Interviewer: The target is a four helix bundle protein from a Deltaproteobacteria bacterium.

Target sequence: MGLRVMDEIVSLAVDISRVVCETRAHNGELASQLQRAWCQMATNTGEAQLRRGAKGNNRFDDALGEAKETYAALRYAAACQYADIDAELLRRVDGVAAVLYCLARRPQRG

Starting minibinder: SELEELYYKASLLFIIGMQAAMNGDDDAFDRDMERALRSFERVLRALRRRRAAGDDDDDDDDAELERLVEANIRRARRALRRVRRRR

Designer: All structures and binding effects here are computed, not measured.

Interviewer: What does A to H at position 21, in the binder's first helix, do?

Designer: Predicted binding is improved, making this the running best. Alanine made no lasting contact, whereas histidine just reaches target S17, though binder M22 loses target I16. So light a touch explains little.

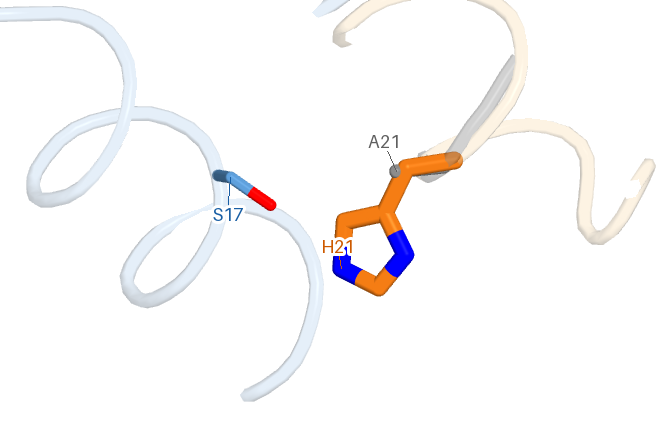
A to H at position 21 beside target S17, with the old side chain gray, the new orange and target residues blue. Throughout, dashed lines are the polar contacts of just the one model drawn; a bond that most other predictions lack is treated as absent in the text.

Interviewer: How about K to D at position 9, with L to V at position 65 in the third helix?

Designer: The pair is predicted to impair binding. Lysine lay against target L50, which the shorter aspartate only grazes, and binder Y8 loses target G2. Valine, like leucine, skims target L3. Lost nonpolar contact may be the cost.

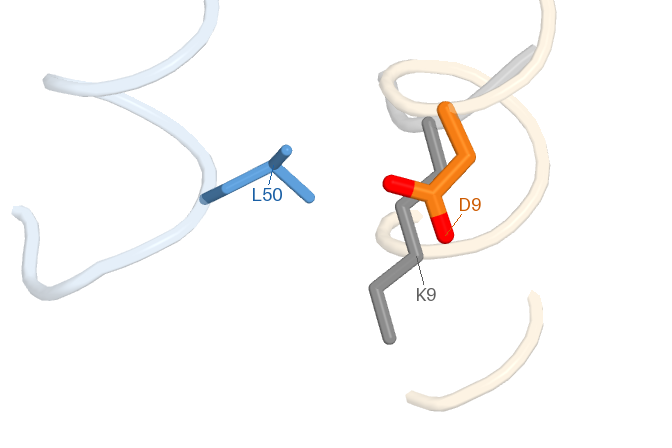
K to D at position 9, with target L50.

Interviewer: And E to M at position 5, with L to A at position 65?

Designer: Predicted binding is sharply reduced. Methionine rests on target L50 as glutamate did, while alanine gives up leucine's slight contact with target L3. Such small shifts don't account for the drop.

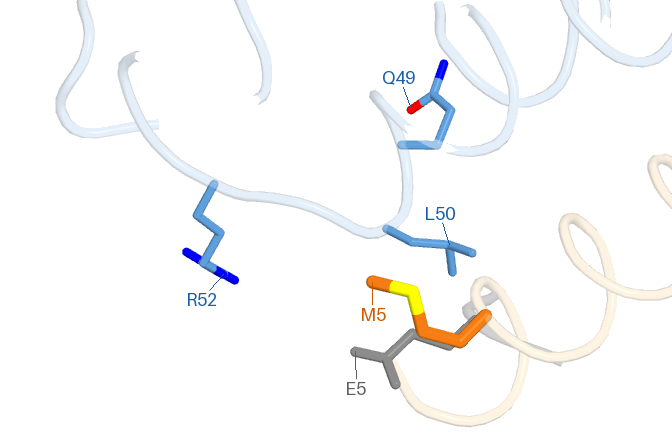
E to M at position 5, with target Q49, L50 and R52.

Interviewer: Take E to W at position 4, L to T at position 12 and E to W at position 64.

Designer: They are predicted to impair binding severely, and the binder cannot be placed reliably. Previously, E4 met target L3, L12 covered target T43 and G46, and E64 formed a salt bridge with target R4, which tryptophan cannot do.

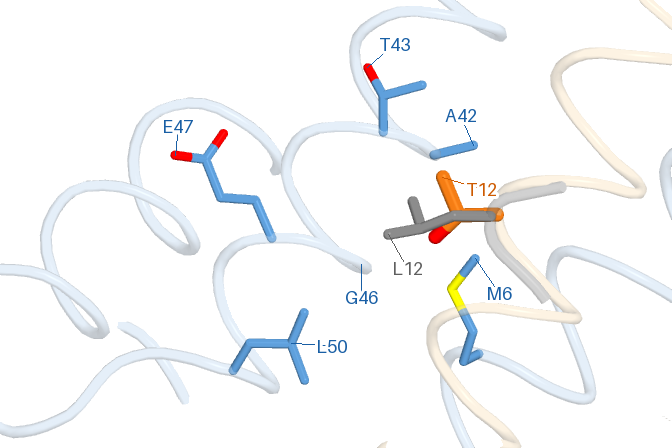
L to T at position 12, with target residues including T43 and G46.

Interviewer: What about F to W at position 14, L to F at position 65 and N to Y at position 72?

Designer: Predicted binding is greatly reduced. Tryptophan keeps target V10, position 65 still brushes target L3, and tyrosine presses on target D7 and V10, which asparagine only grazed. Binder I15 loses V10, so the larger rings may crowd that patch.

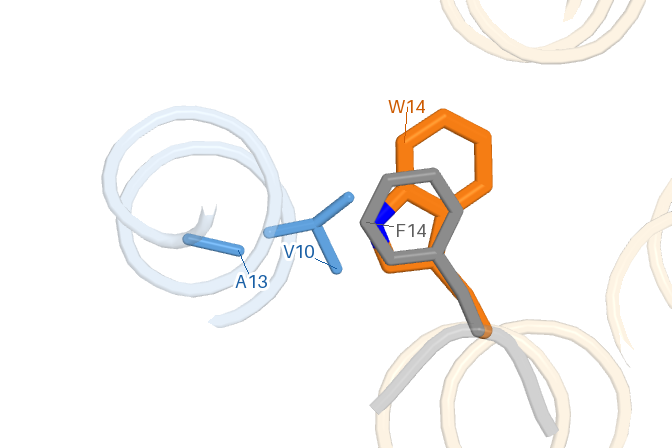
F to W at position 14, with target V10 and A13.

Interviewer: Suppose we take E to Q at position 4, Y to T at position 7 and N to T at position 23.

Designer: That mutant is predicted to impair binding heavily. Glutamine keeps target L3, but T7 loses the ring's contacts with target L3 and M6, and T23 loses the hydrogen bond to target Q35. Binder Y8 also lets go of target G2, M6 and the L3 backbone.

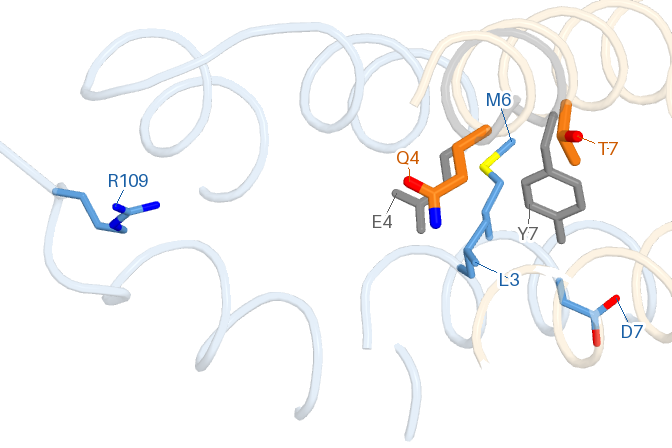
Y to T at position 7 and E to Q at position 4, with target residues including L3, M6 and D7.

Interviewer: And I to E at position 15, N to D at position 23 and R to T at position 75?

Designer: Predicted binding is reduced by a wide margin. Isoleucine sat among target V10, W38 and A42; glutamate meets I9 and A42, putting charge into nonpolar surroundings, which is probably costly. Binder D23 still bonds to target Q35, but T75 trades target S11 and a salt bridge with D7 for contact with V10.

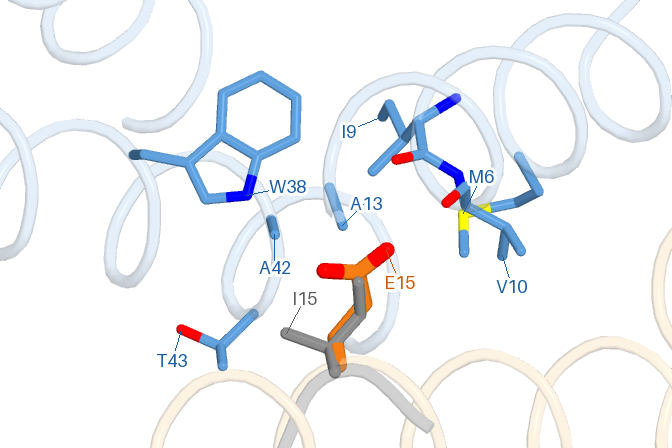
I to E at position 15, with target residues including I9, V10, W38 and A42.

Interviewer: How do S to T at position 11 and F to I at position 14 fare?

Designer: Predicted binding is much reduced. Threonine keeps target M6 and adds V10, isoleucine keeps V10, and binder K9 loses target L50. Both new side chains branch near the backbone, which may suit this helix poorly.

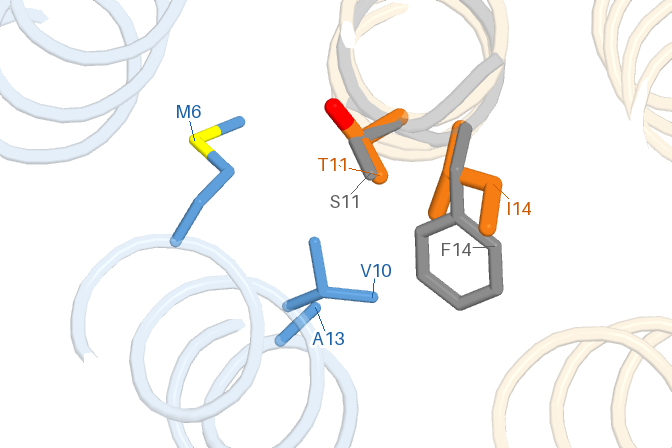
S to T at position 11 and F to I at position 14, with target M6, V10 and A13.

Interviewer: What about E to D at position 5 and Q to D at position 19?

Designer: These are predicted to improve binding, and both join the running best. Position 5 stays against target L50. Binder D19 keeps target C39 and adds a hydrogen bond to target Q35, a possible contributor, although binder M18 loses target A13.

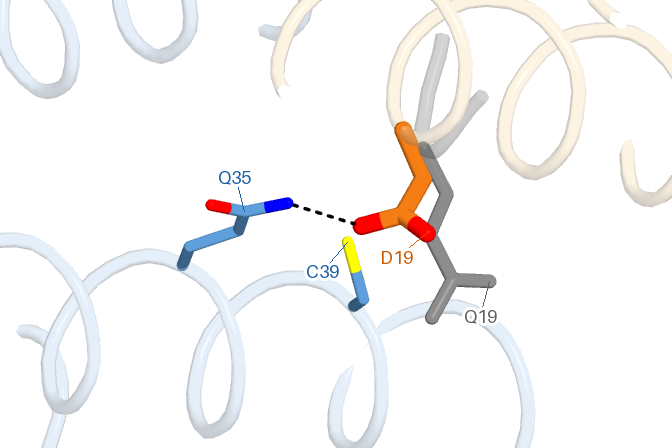
Q to D at position 19, with target Q35 and C39.

Interviewer: What does Y to F at position 7 do alone?

Designer: Predicted binding is essentially unchanged, so tyrosine stays. Phenylalanine loses the hydrogen bond to the target's L3 backbone but still covers L3 and M6, while binder N72 gains a bond to target D7. The ring seems to matter more than its hydroxyl.

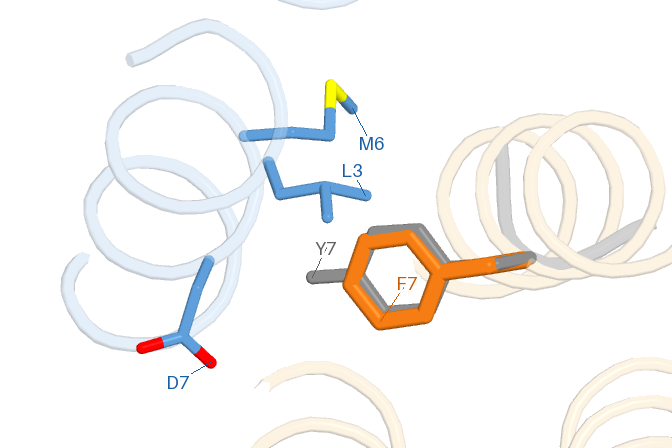
Y to F at position 7, with target L3, M6 and D7.

Interviewer: Consider Y to W at position 8, N to S at position 23 and E to Y at position 64.

Designer: Predicted binding is strongly reduced. Tryptophan adds target T45 and G46 but loses the hydrogen bond to the L3 backbone. Serine still bonds to target Q35. Binder Y64 lies against target L3 and R4 without glutamate's salt bridge. Broader contact may not make up for lost polar pairings.

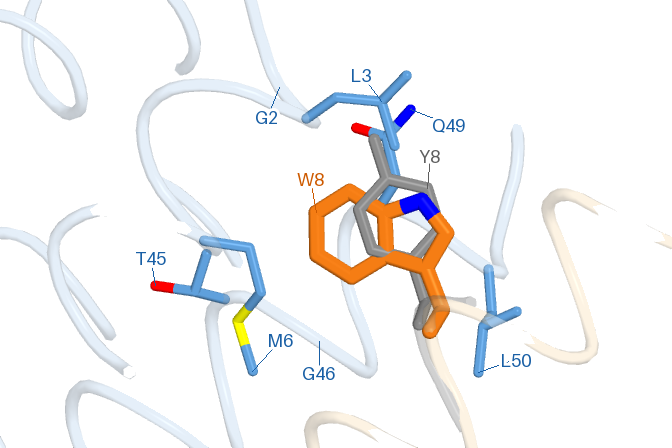
Y to W at position 8, with target residues including L3, T45 and G46.

Interviewer: And Y to L at position 7 with D to T at position 19?

Designer: Together they are predicted to impair binding badly, leaving no dependable model of the complex. They remove the ring that covered target L3 and M6 and the carboxylate that bonded to target Q35. Either could be responsible.

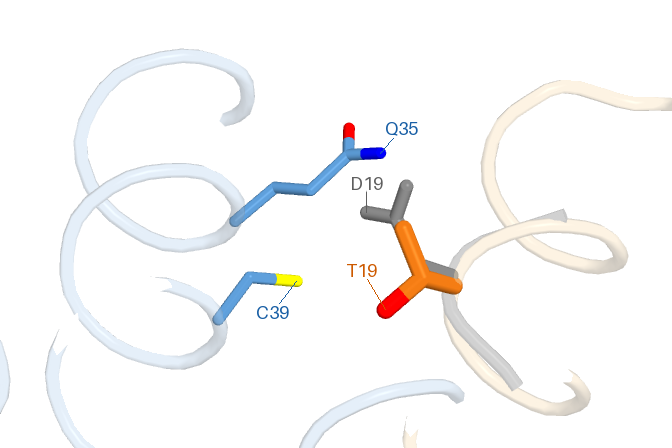
D to T at position 19, with target Q35 and C39.

Interviewer: How about F to Y at position 14, A to G at position 71 and A to V at position 79?

Designer: Predicted binding is improved, and all three enter the running best. Binder Y14 stays on target V10, position 71 remains out of contact, and V79 newly grazes target V14. Elsewhere, binder D5 gains a salt bridge with target R52, Y7 bonds to the target's D7 backbone, and M18 regains target A13. The binder may settle slightly differently, but no single substitution can be credited.

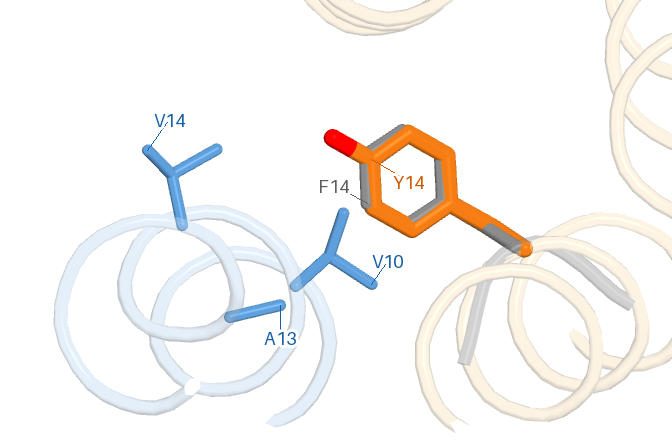
F to Y at position 14, with target V10, A13 and V14.

Interviewer: What happens with L to R at position 65?

Designer: It is predicted to impair binding. Arginine leans on target L3 more than leucine did, but binder Y7 loses target M6 and its backbone hydrogen bonds. The long, charged side chain may disturb that ring's position.

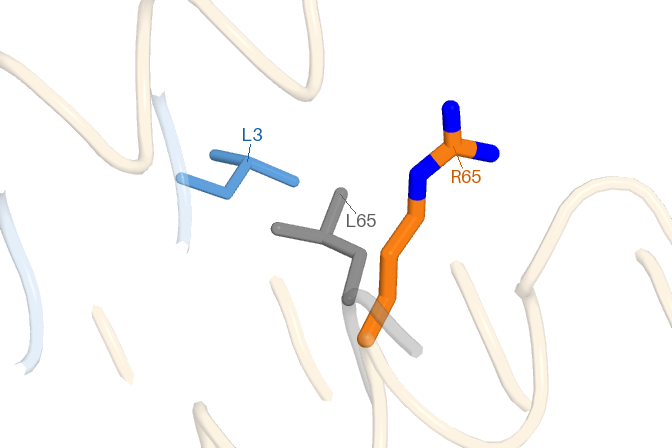
L to R at position 65, with target L3.

Interviewer: And Y to F at position 7 on the present running best?

Designer: Again, predicted binding is about the same. The bonds to the target's L3 and D7 backbone go, the ring holds L3 and M6, and binder N72 bonds to target D7, perhaps compensating.

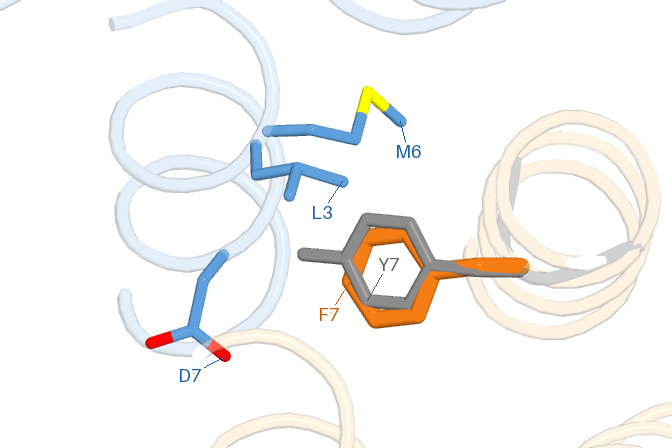
Y to F at position 7, with target L3, M6 and D7.

Interviewer: What about L to M at position 65?

Designer: Predicted binding is effectively unchanged, so leucine remains. Methionine makes fuller contact with target L3, and binder Y7 loses its bond to the target's D7 backbone. Unlike with arginine, Y7 keeps target M6, which may explain the difference.

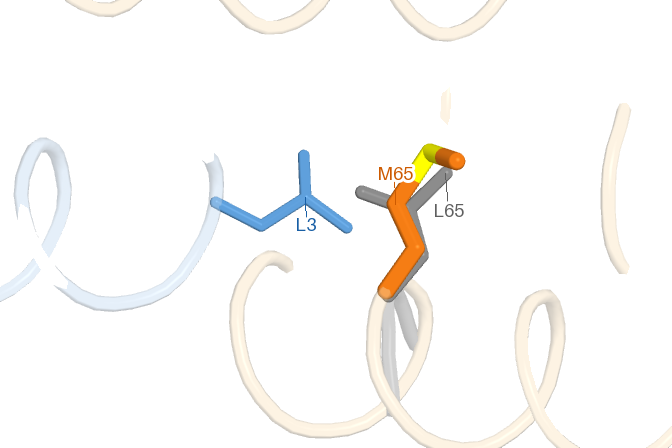
L to M at position 65, with target L3.

Interviewer: And D to N at position 5?

Designer: This leaves predicted binding level. Neutral asparagine keeps target L50 but forfeits the salt bridge with target R52, suggesting that the bridge contributes little.

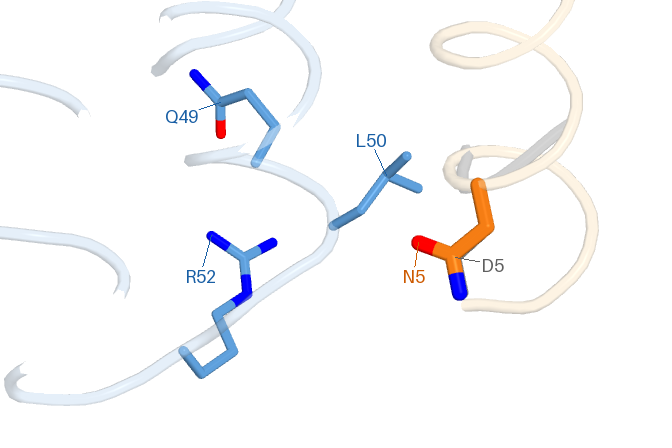
D to N at position 5, with target Q49, L50 and R52.

Interviewer: Suppose D to K at position 5 comes with Y to F at position 7.

Designer: Predicted binding is about unchanged. Lysine keeps target L50 while putting positive charge near target R52, and phenylalanine retains only target L3. Exposure to water may soften the repulsion.

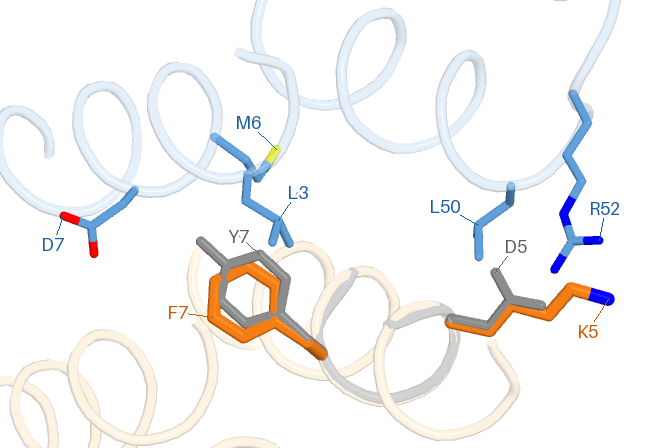
Y to F at position 7 and D to K at position 5, with target L3, M6, D7, L50 and R52.

Interviewer: What about D to R at position 5 and D to R at position 19?

Designer: Predicted binding hardly moves, and the running best stands. Binder R5 stays on target L50, swapping the R52 salt bridge for a hydrogen bond to the L50 backbone. Binder R19 keeps target C39 without bonding to Q35, so that bond appears dispensable here.

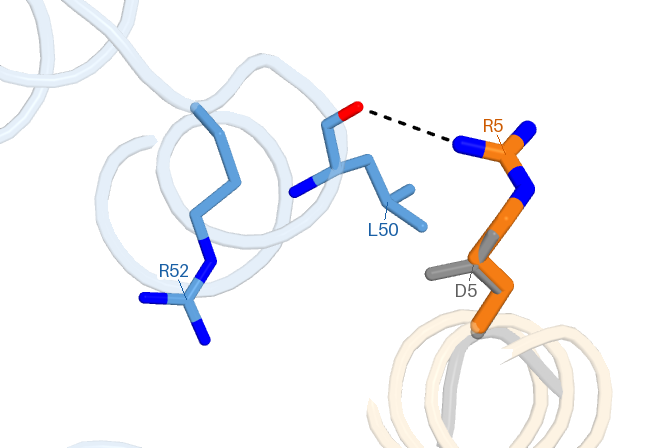
D to R at position 5, with target L50 and R52.

Interviewer: Which design is best overall?

Designer: The one with H21, D5, D19, Y14, G71 and V79. Its predicted binding is greatly improved over the start, and its interface is modelled with confidence.

Final sequence: SELEDLYYKASLLYIIGMDAHMNGDDDAFDRDMERALRSFERVLRALRRRRAAGDDDDDDDDAELERLVEGNIRRARRVLRRVRRRR

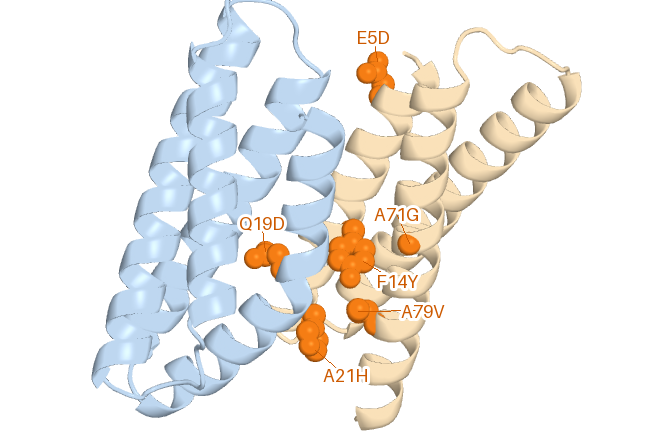
The final complex, target pale blue and binder pale orange, with side chains that differ from the start as orange spheres.

Interviewer: What does this target want from a binder?

Designer: The predictions favor a first helix with aromatic rings at positions 7 and 8 against target L3 and M6, tyrosine at 14 over target V10, and nonpolar L12, I15, M18 and M22 along the target's helices. Binder H21 helps, and N23 supplies a hydrogen bond to target Q35. The third helix contributes L68 against target L3, an acid at 64 for target R4 and a base at 75 for target D7.

Positions 5 and 19 can tolerate either charge, while 65 suits leucine or methionine over arginine. The predictions also argue against losing the ring at 7, placing charge at 15, crowding target V10 or giving up the third helix's salt bridges, though those warnings come from combined substitutions and are less certain.